Mutations in a minibinder modelled against a DUF6998 domain-containing protein

The starting design was an 87-residue minibinder that lay with two helices and its N-terminal loop against a DUF6998 domain-containing protein from Gammaproteobacteria. All structures and binding outcomes described here were predicted from computer models, not measured.

Target sequence: MSVYKLDKLMAETRRLAAEYRKTTGSPLAVSGELARFDAARLLDLELCEQRGNGVDAIGRGERAGRKVQIKGRVIFDEHKGGQRIGQLNPEGEWDSVVLIIMDEEYQPVEIFEVTREAIMDAIANKQESQRSKRGALSVAKFKAIGESVWRHDERSGSGATD

Starting design: MKEKEKELDKSELKGFFELLKDLFETIKDEIEKRLKKSKNLSKETKERLESILKRADDFFRELLESFKQEGVEFDEEFLEFFRKLLK

Backbone model:
């Protein structure tokens, strides 16, 4: 099966999701699926068929053998305020978590990766253990304890001016 | 096209099939839920949502046909899932 066909199909999915948001004012909840596709392509990961153990993909190349949990978030410019990345499954078998940040058009903008050690340290915070059982880290916290491992290179903003 | 024009192995195909199944189910369920539960949708909004749903249906039907043309063998569970969703 051609990867090119998958890229075209995902591009249509992003257009549908963006149109849904423009139509309803609410995001279509496909960020997790898009994140898995984008992470696999951009970080050279092999998607798992089964995800019940907290592992969404296994690394190849420089991440050979690494068990990865994948999260995705669409960040809308004007709506700040402690966005969360959802449940991290601390009992899962993953070695690291990747977070794909997407723009309002569901395009990937940046990917952060955090090691299991850093995640477990952050979860051990007493404040988080007493929360409403969400157990989730904020996007800001995830970025602070992780590393940026991919960023979209945007060059088309500096054309000539009159 | 460019770099990875080669085929995926069986393990990679299974992972992508599960992703595609999740994706289509999410799109369809979310839009149908919005159409059924929202009482005050304008006629224009309802028509746009129905258009989006139709485009998604057509798109995933084309996806399934593309896999068949490449000779990809689907297990019966996968085919049944899509057949049910495309009704």
């Amino acid at each position: 099966m051609s990867v090119y066909k998958l890229d075209k199909l995902m591009a249509e999915t992003r257009r549908l999701a963006a149109e849904y948001r423009k139509t309803t004012g609410s995001p279509l909840a496909v960020s997790g699926e898009l994140a898995r596709f984008d992470a696999a392509r951009l970080l050279d990961l092999e998607l798992c068929e089964q995800r019940g153990n907290g592992v969404d993909a296994i690394g190849r190349g420089e991440r050979a053998g690494r068990k990865v949990q994948i999260k995705g978030r669409v960040i809308f410019d004007e709506h700040k305020g402690g966005q969360r990345i959802g449940q991290l499954n601390p009992e899962g078998e993953w070695d690291s978590v990747v977070l794909i940040i997407m723009d309002e058009e569901y395009q990937p903008v940046e990917i952060f990766e955090v090691t299991r050690e850093a995640i477990m340290d952050a979860i051990a915070n007493k404040q988080e253990s007493q929360r409403s059982k969400r157990g989730a880290l904020s996007v800001a916290k995830f970025k602070a304890i992780g590393e940026s491992v991919w960023r979209h290179d945007e060059r088309s903003g500096s054309g000539a001016t009159d | 096209m460019k770099e990875k024009e080669k085929e995926l192995d069986k393990s990679e195909l299974k992972g992508f099939f599960e992703l595609l199944k999740d994706l289509f189910e999410t799109i369809k369920d979310e839009i149908e839920k919005r159409l059924k539960k929202s009482k005050n949708l304008s006629k224009e909004t309802k028509e746009r949502l129905e258009s989006i749903l139709k485009r998604a249906d057509d798109f995933f039907r084309e996806l399934l046909e593309s896999f068949k043309q490449e000779g990809v063998e689907f297990d019966e569970e996968f085919l049944e899932f899509f057949r049910k969703l495309l009704k």

The binder's first helix laid F16, L19 and L23 across a largely hydrophobic target surface that included L6, T13, V30, F37 and L47. Its second helix followed the target helix bearing L9, L16 and Y20, and salt bridges lined the edges. Each mutant was made from the current lead, initially the starting design, and its mutations were kept only if predicted binding improved. Mutations always refer to the binder.

The first mutant, L23R, replaced a leucine that rested against target T13, V30 and E33. Predicted binding was much weaker. The arginine formed a salt bridge with target E33 and touched A29, but lost T13 and V30, and the binder shifted. An ion pair was probably a poor exchange for the leucine's nonpolar fit.

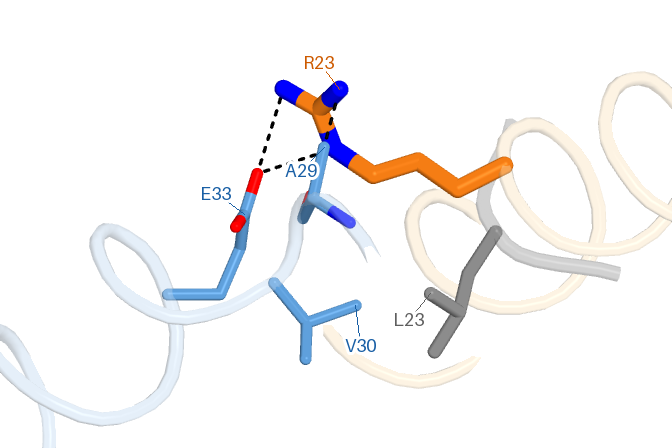
Close-up of L23R near target A29, V30 and E33, with the old binder laid onto the new pose, the old side chain gray, the new one orange and target residues blue. Dashes in these pictures mark polar contacts in a single prediction; a bond that most other predictions lack is treated as absent in the text.

R34I changed an arginine that lay against target T24. It was predicted to impair binding severely. The isoleucine still reached T24, although binder L49 no longer did. So small a change in contacts does not explain the size of the effect.

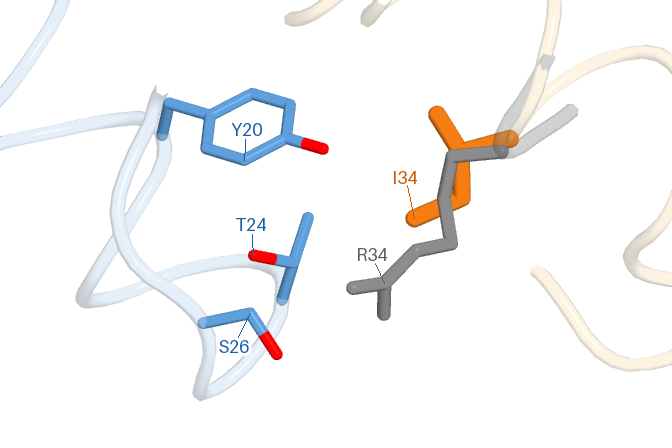
R34I with target Y20, T24 and S26.

L19F enlarged a leucine that contacted target E33, R36, F37 and L47. This mutation was expected to reduce affinity. The phenylalanine kept E33 and gained M10 but lost the others, while binder L23 parted from target E33. The rigid ring apparently could not settle into the space the leucine had filled.

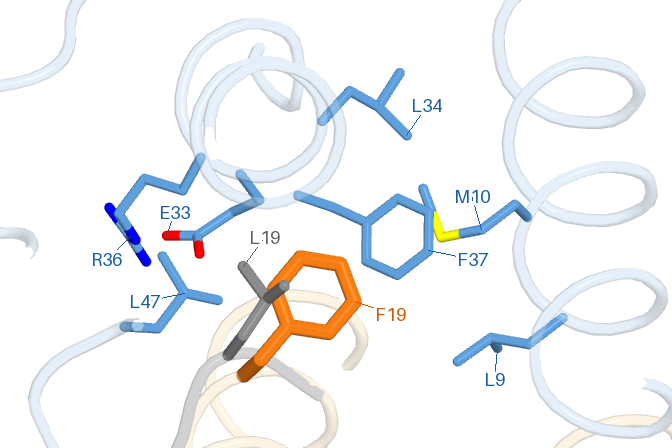
L19F among target M10, E33, R36, F37 and L47.

E30A shortened a glutamate that leaned on target L28 and A29. Predicted binding was weaker. The alanine touched target Y20 instead, and although some nonpolar contacts appeared nearby, binder D22 lost its salt bridge to target R51 and binder I52 left Y20. The glutamate's length may have helped to seat the helix.

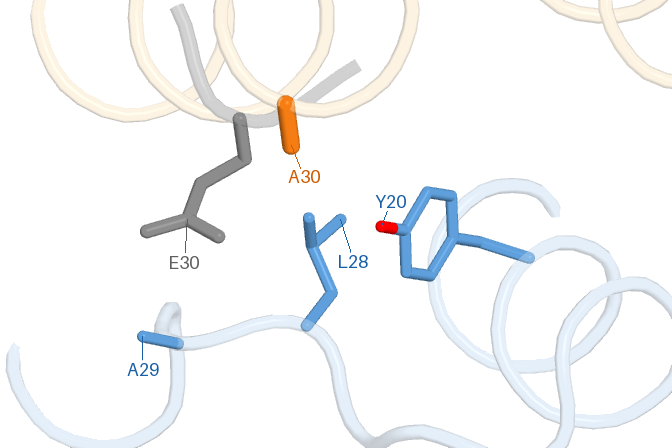
E30A with target Y20, L28 and A29.

E12D/D22A/F67L altered a glutamate that touched target E46 and paired with R60, an aspartate paired with target R36 and R51, and a phenylalanine against target M1. Predicted binding was essentially unchanged. Binder D12 had no lasting partner, A22 only grazed target E33, and L67 met target K5. The lost salt bridges seemed dispensable, perhaps because water competes for exposed charges, though the mutations could have offset one another.

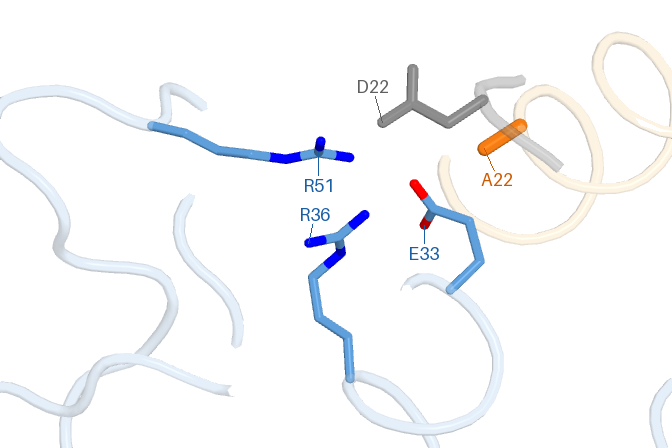
D22A with target E33, R36 and R51.

D22N on its own removed the charge that paired with target R36 and R51. It was expected to leave affinity about the same. The asparagine lay against target E33, without either salt bridge. Together with the alanine result, this suggested that position 22 did not need a negative charge.

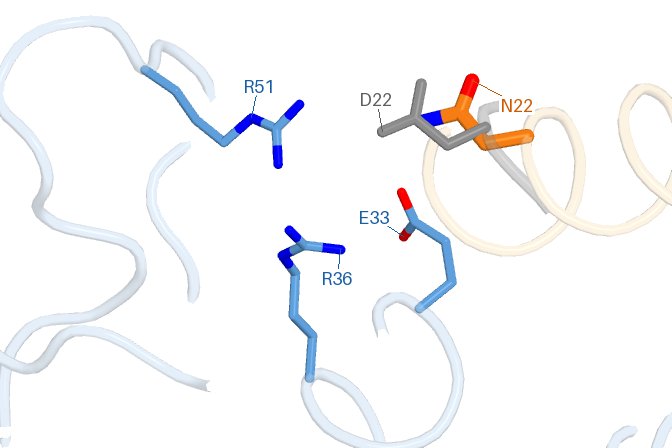
D22N with target E33, R36 and R51.

K14R/L23K/F67W changed residues that contacted, respectively, target E49, the T13/V30/E33 patch and M1. Predicted binding fell sharply. The model could not place the binder reliably, so new contacts could not be read. L23K was a plausible cause, since it put a positive charge where arginine had fared badly, but it was not tested alone.

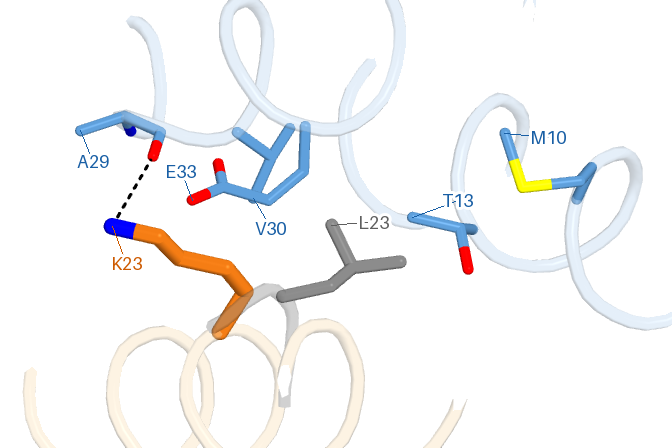
L23K with target M10, T13, A29, V30 and E33.

E5H/L49V/L63R replaced a loop glutamate with no regular partner, a leucine against target Y20, T23 and T24, and a leucine against target L9. The combination was predicted to impair binding greatly. No dependable arrangement of the complex emerged. Shortening one hydrophobic contact and charging another could each have contributed.

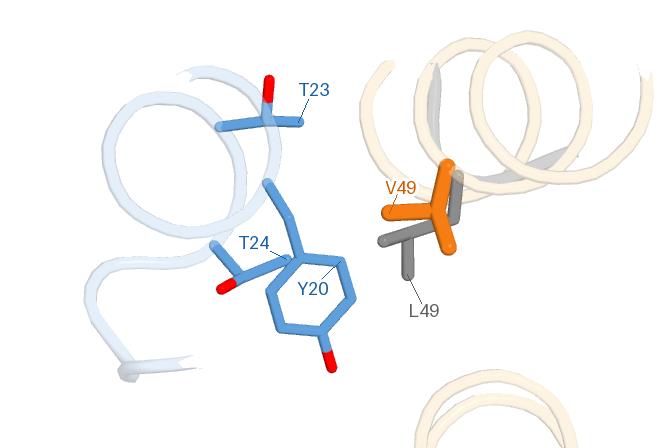
L49V with target Y20, T23 and T24.

In E7A/I31R/F67M, the original glutamate had brushed target M1, the isoleucine had rested on target Y20, and the phenylalanine had contacted target M1. A large loss of affinity was expected. The binder's placement was again uncertain. Swapping the nonpolar partner of Y20 for arginine may have been costly, but the mutations could not be separated.

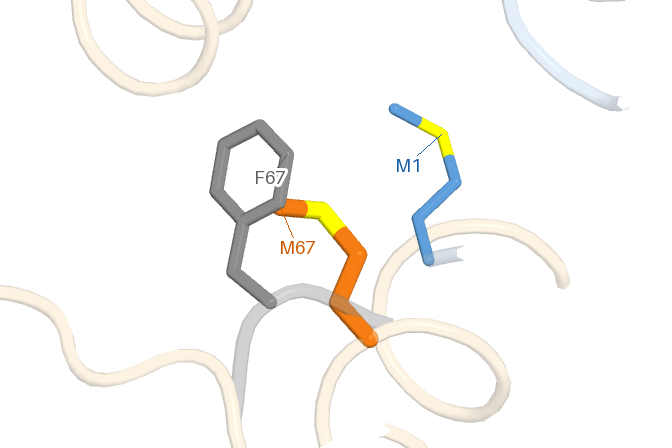
F67M beside target M1.

G15I added a side chain to a helical glycine that only skimmed target L47, C48 and E49. It was predicted to improve binding, and the mutant became the current lead. The isoleucine settled against target L47 and E49, probably filling space that glycine had left empty. Replacing glycine may also have steadied the helix. The gain came despite the loss of the salt bridge between binder D22 and target R36.

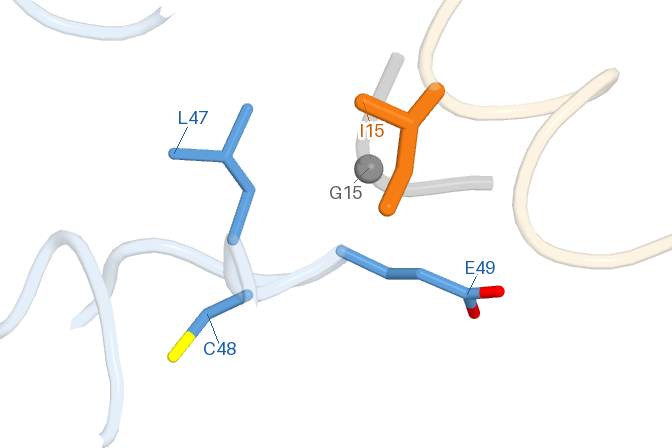
G15I with target L47, C48 and E49.

K14R exchanged a lysine that, in the current lead, made only glancing contact with target E49. Predicted binding hardly moved. The arginine touched E49 just as lightly, as might be expected of a like-for-like change at the rim. This made K14R an unlikely cause of the earlier decline with K14R/L23K/F67W.

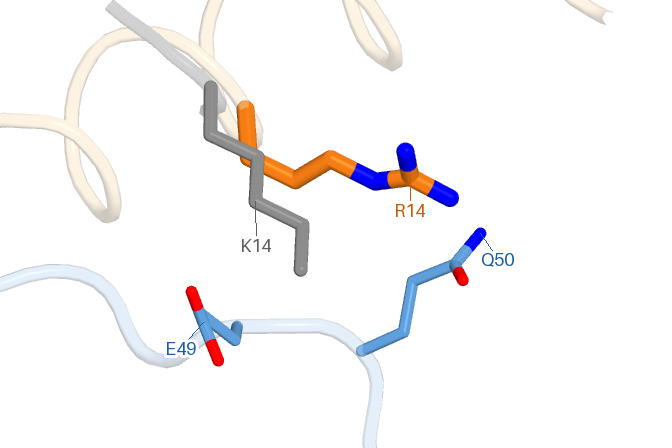
K14R with target E49 and Q50.

E5N/I15H/F16Q changed a glutamate that grazed target S2, the isoleucine against target L47 and E49, and a phenylalanine that now contacted target M1, L6 and L9. Predicted binding was far weaker. Binder N5 had no persistent contact, H15 kept E49 but lost L47, and Q16 scarcely reached L6. Polar side chains probably served this hydrophobic stretch poorly, although no single mutation could be blamed.

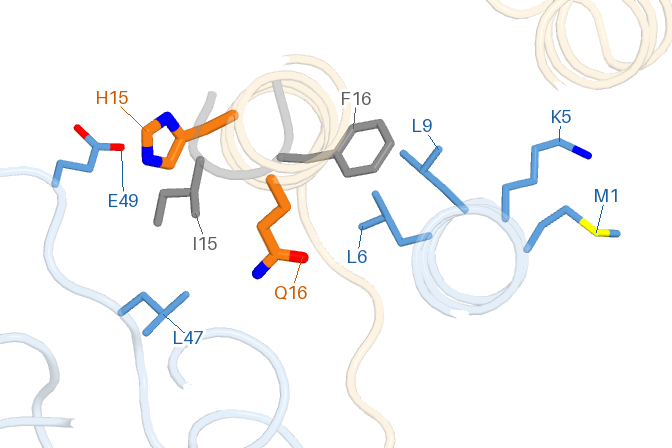
F16Q and I15H with target M1, L6, L9, L47 and E49.

K2W replaced a lysine in the N-terminal loop that had no consistent contact with the target. It was expected to enhance affinity, and the current lead became K2W/G15I. The tryptophan lay against target V3, A40, R41 and D44, and the residue formed hydrogen bonds with D44 and the backbones of A40 and R41. Binder M1 also reached target L42, and binder K4 made a backbone hydrogen bond with target Y4. The indole, with its broad face and hydrogen-bond donor, appeared to anchor the loop at a previously unused site.

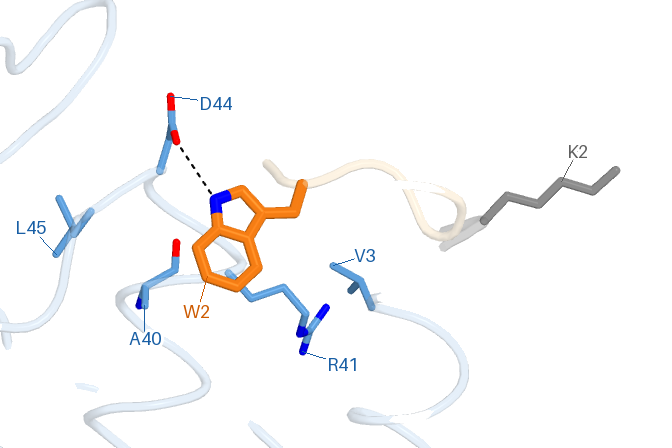
K2W with target V3, A40, R41, D44 and L45, the old binder laid onto the new pose.

S11K lengthened a serine that had no stable target partner in the current lead. No appreciable change in binding was predicted, and the mutation was not kept. The lysine formed a salt bridge with target E46 and touched E49. As at position 22, a peripheral ion pair seemed to count for little.

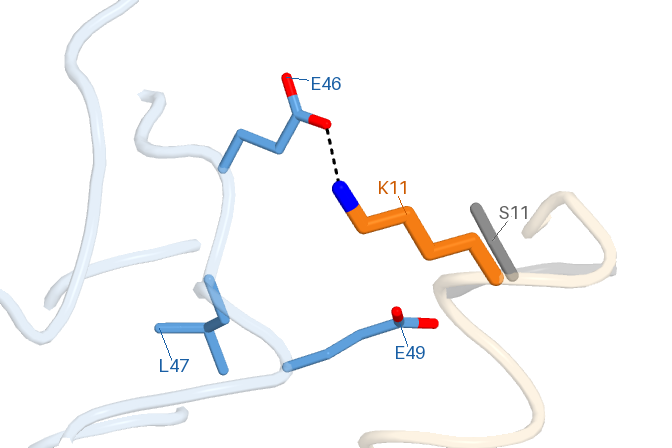
S11K with target E46, L47 and E49.

E7K reversed the charge of a loop glutamate that now hydrogen-bonded to the backbone of target M1 and lay against S2. It was predicted to impair binding. The lysine retained only faint contact with target M1, while binder W2 lost target A40 and binder M1 lost target L42. The glutamate had probably helped to hold the loop in place.

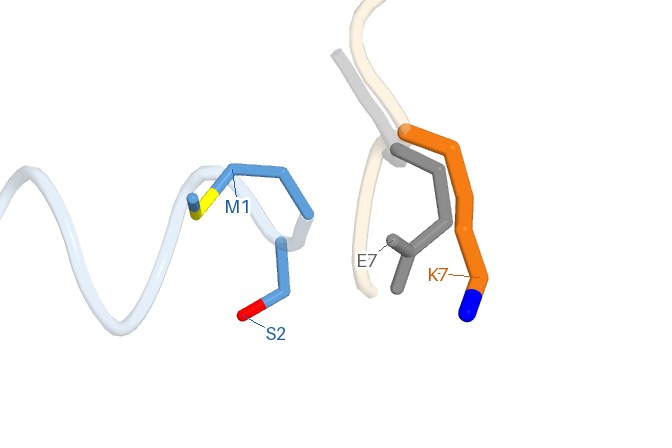
E7K with target M1 and S2.

L20R substituted a leucine that sat against target L9 and M10. Predicted binding was much weaker. The arginine found no lasting partner, and binder W2 lost its contact with target V3 and its hydrogen bond to A40. A new salt bridge between binder E62 and target K8 did not compensate. The hydrophobic patch likely had no way to accommodate the charge.

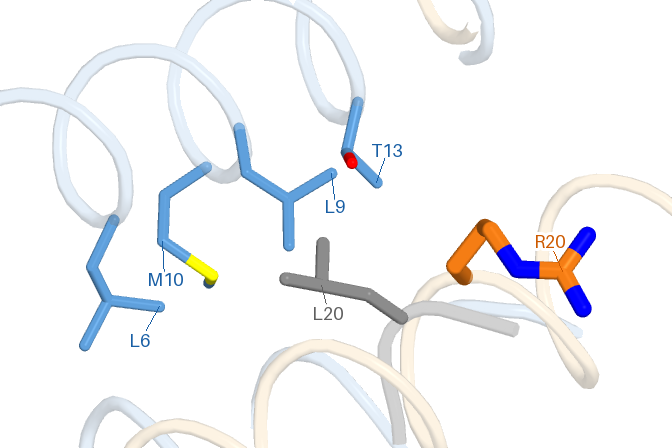
L20R with target L6, L9, M10 and T13.

A56R enlarged an alanine in the second helix that lightly touched target L16. The mutation was expected to reduce affinity sharply. The arginine made no better contact with L16, and the distant binder W2 lost its hydrogen bonds to target A40 and D44. A bulky, charged residue may have disturbed the binder's seating, but the local contacts did not show how.

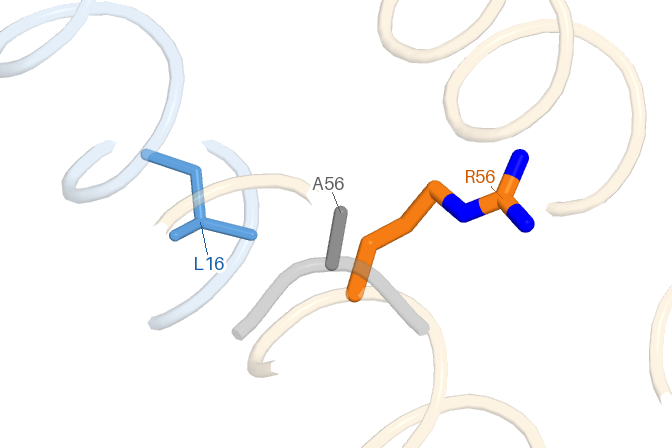
A56R beside target L16.

D9T/I52L/D57R changed two aspartates without regular target contacts and an isoleucine that, in the current lead, touched target E19. Predicted binding was stronger, and this mutant became the current lead. Binder L52 reached target L16 and Y20 as well as E19, binder A56 closed onto L16, and binder L8 met target M1. Neither T9 nor R57 engaged the target. A better leucine fit was the most visible explanation, but the other mutations removed negative charge and could have acted indirectly.

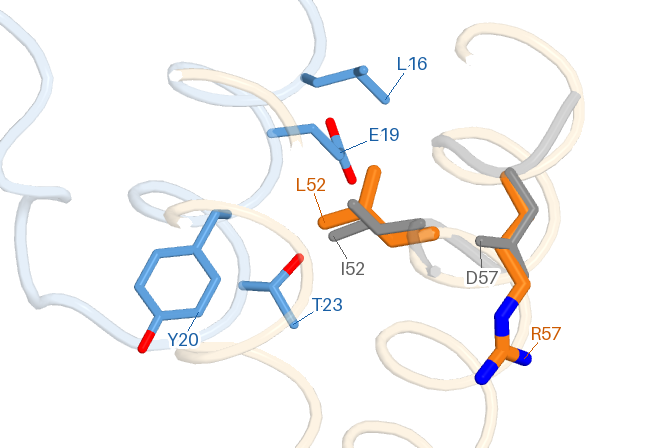
I52L and D57R with target L16, E19, Y20 and T23.

The best design overall was therefore K2W/D9T/G15I/I52L/D57R. Its predicted binding was much stronger than that of the starting design, and its interface was modelled with confidence.

Final design: MWEKEKELTKSELKIFFELLKDLFETIKDEIEKRLKKSKNLSKETKERLESLLKRARDFFRELLESFKQEGVEFDEEFLEFFRKLLK

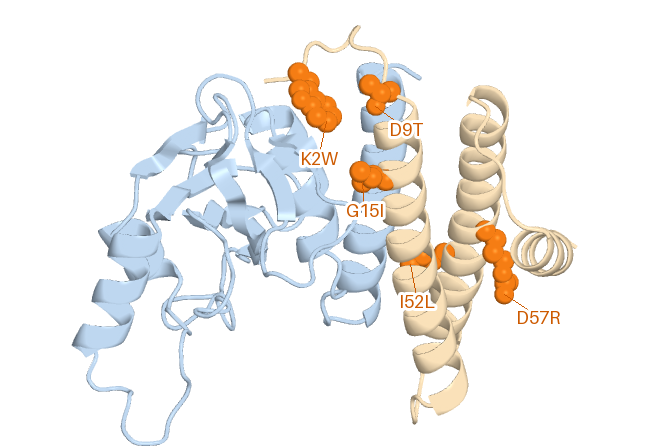
The whole final complex, with the target pale blue, the binder pale orange and side chains that differ from the start as orange spheres.

For this target, the predictions favored a continuous nonpolar face along the binder's first helix: isoleucine at 15 against target L47, leucine rather than phenylalanine at 19, leucine at 20 against target L9 and M10, and leucine at 23 against target T13 and V30. Binder F16, I31 and L49 extended the hydrophobic surface, although they were changed only in combinations. On the second helix, the best design covered target L16 and Y20 with leucine at 52, next to a small alanine at 56. In the loop, the predictions favored tryptophan at 2, beside target V3, A40, R41 and D44, and glutamate rather than lysine at 7, near the target's N-terminus.

The changes to avoid, by prediction, were arginine at binder positions 20, 23 and 56, and replacement of binder E30 by alanine or R34 by isoleucine. Positions 11, 14 and 22 tolerated the substitutions tried, and adding or removing salt bridges there made little difference. The modelled gains came with closely fitting hydrophobic side chains and an anchored N-terminal loop.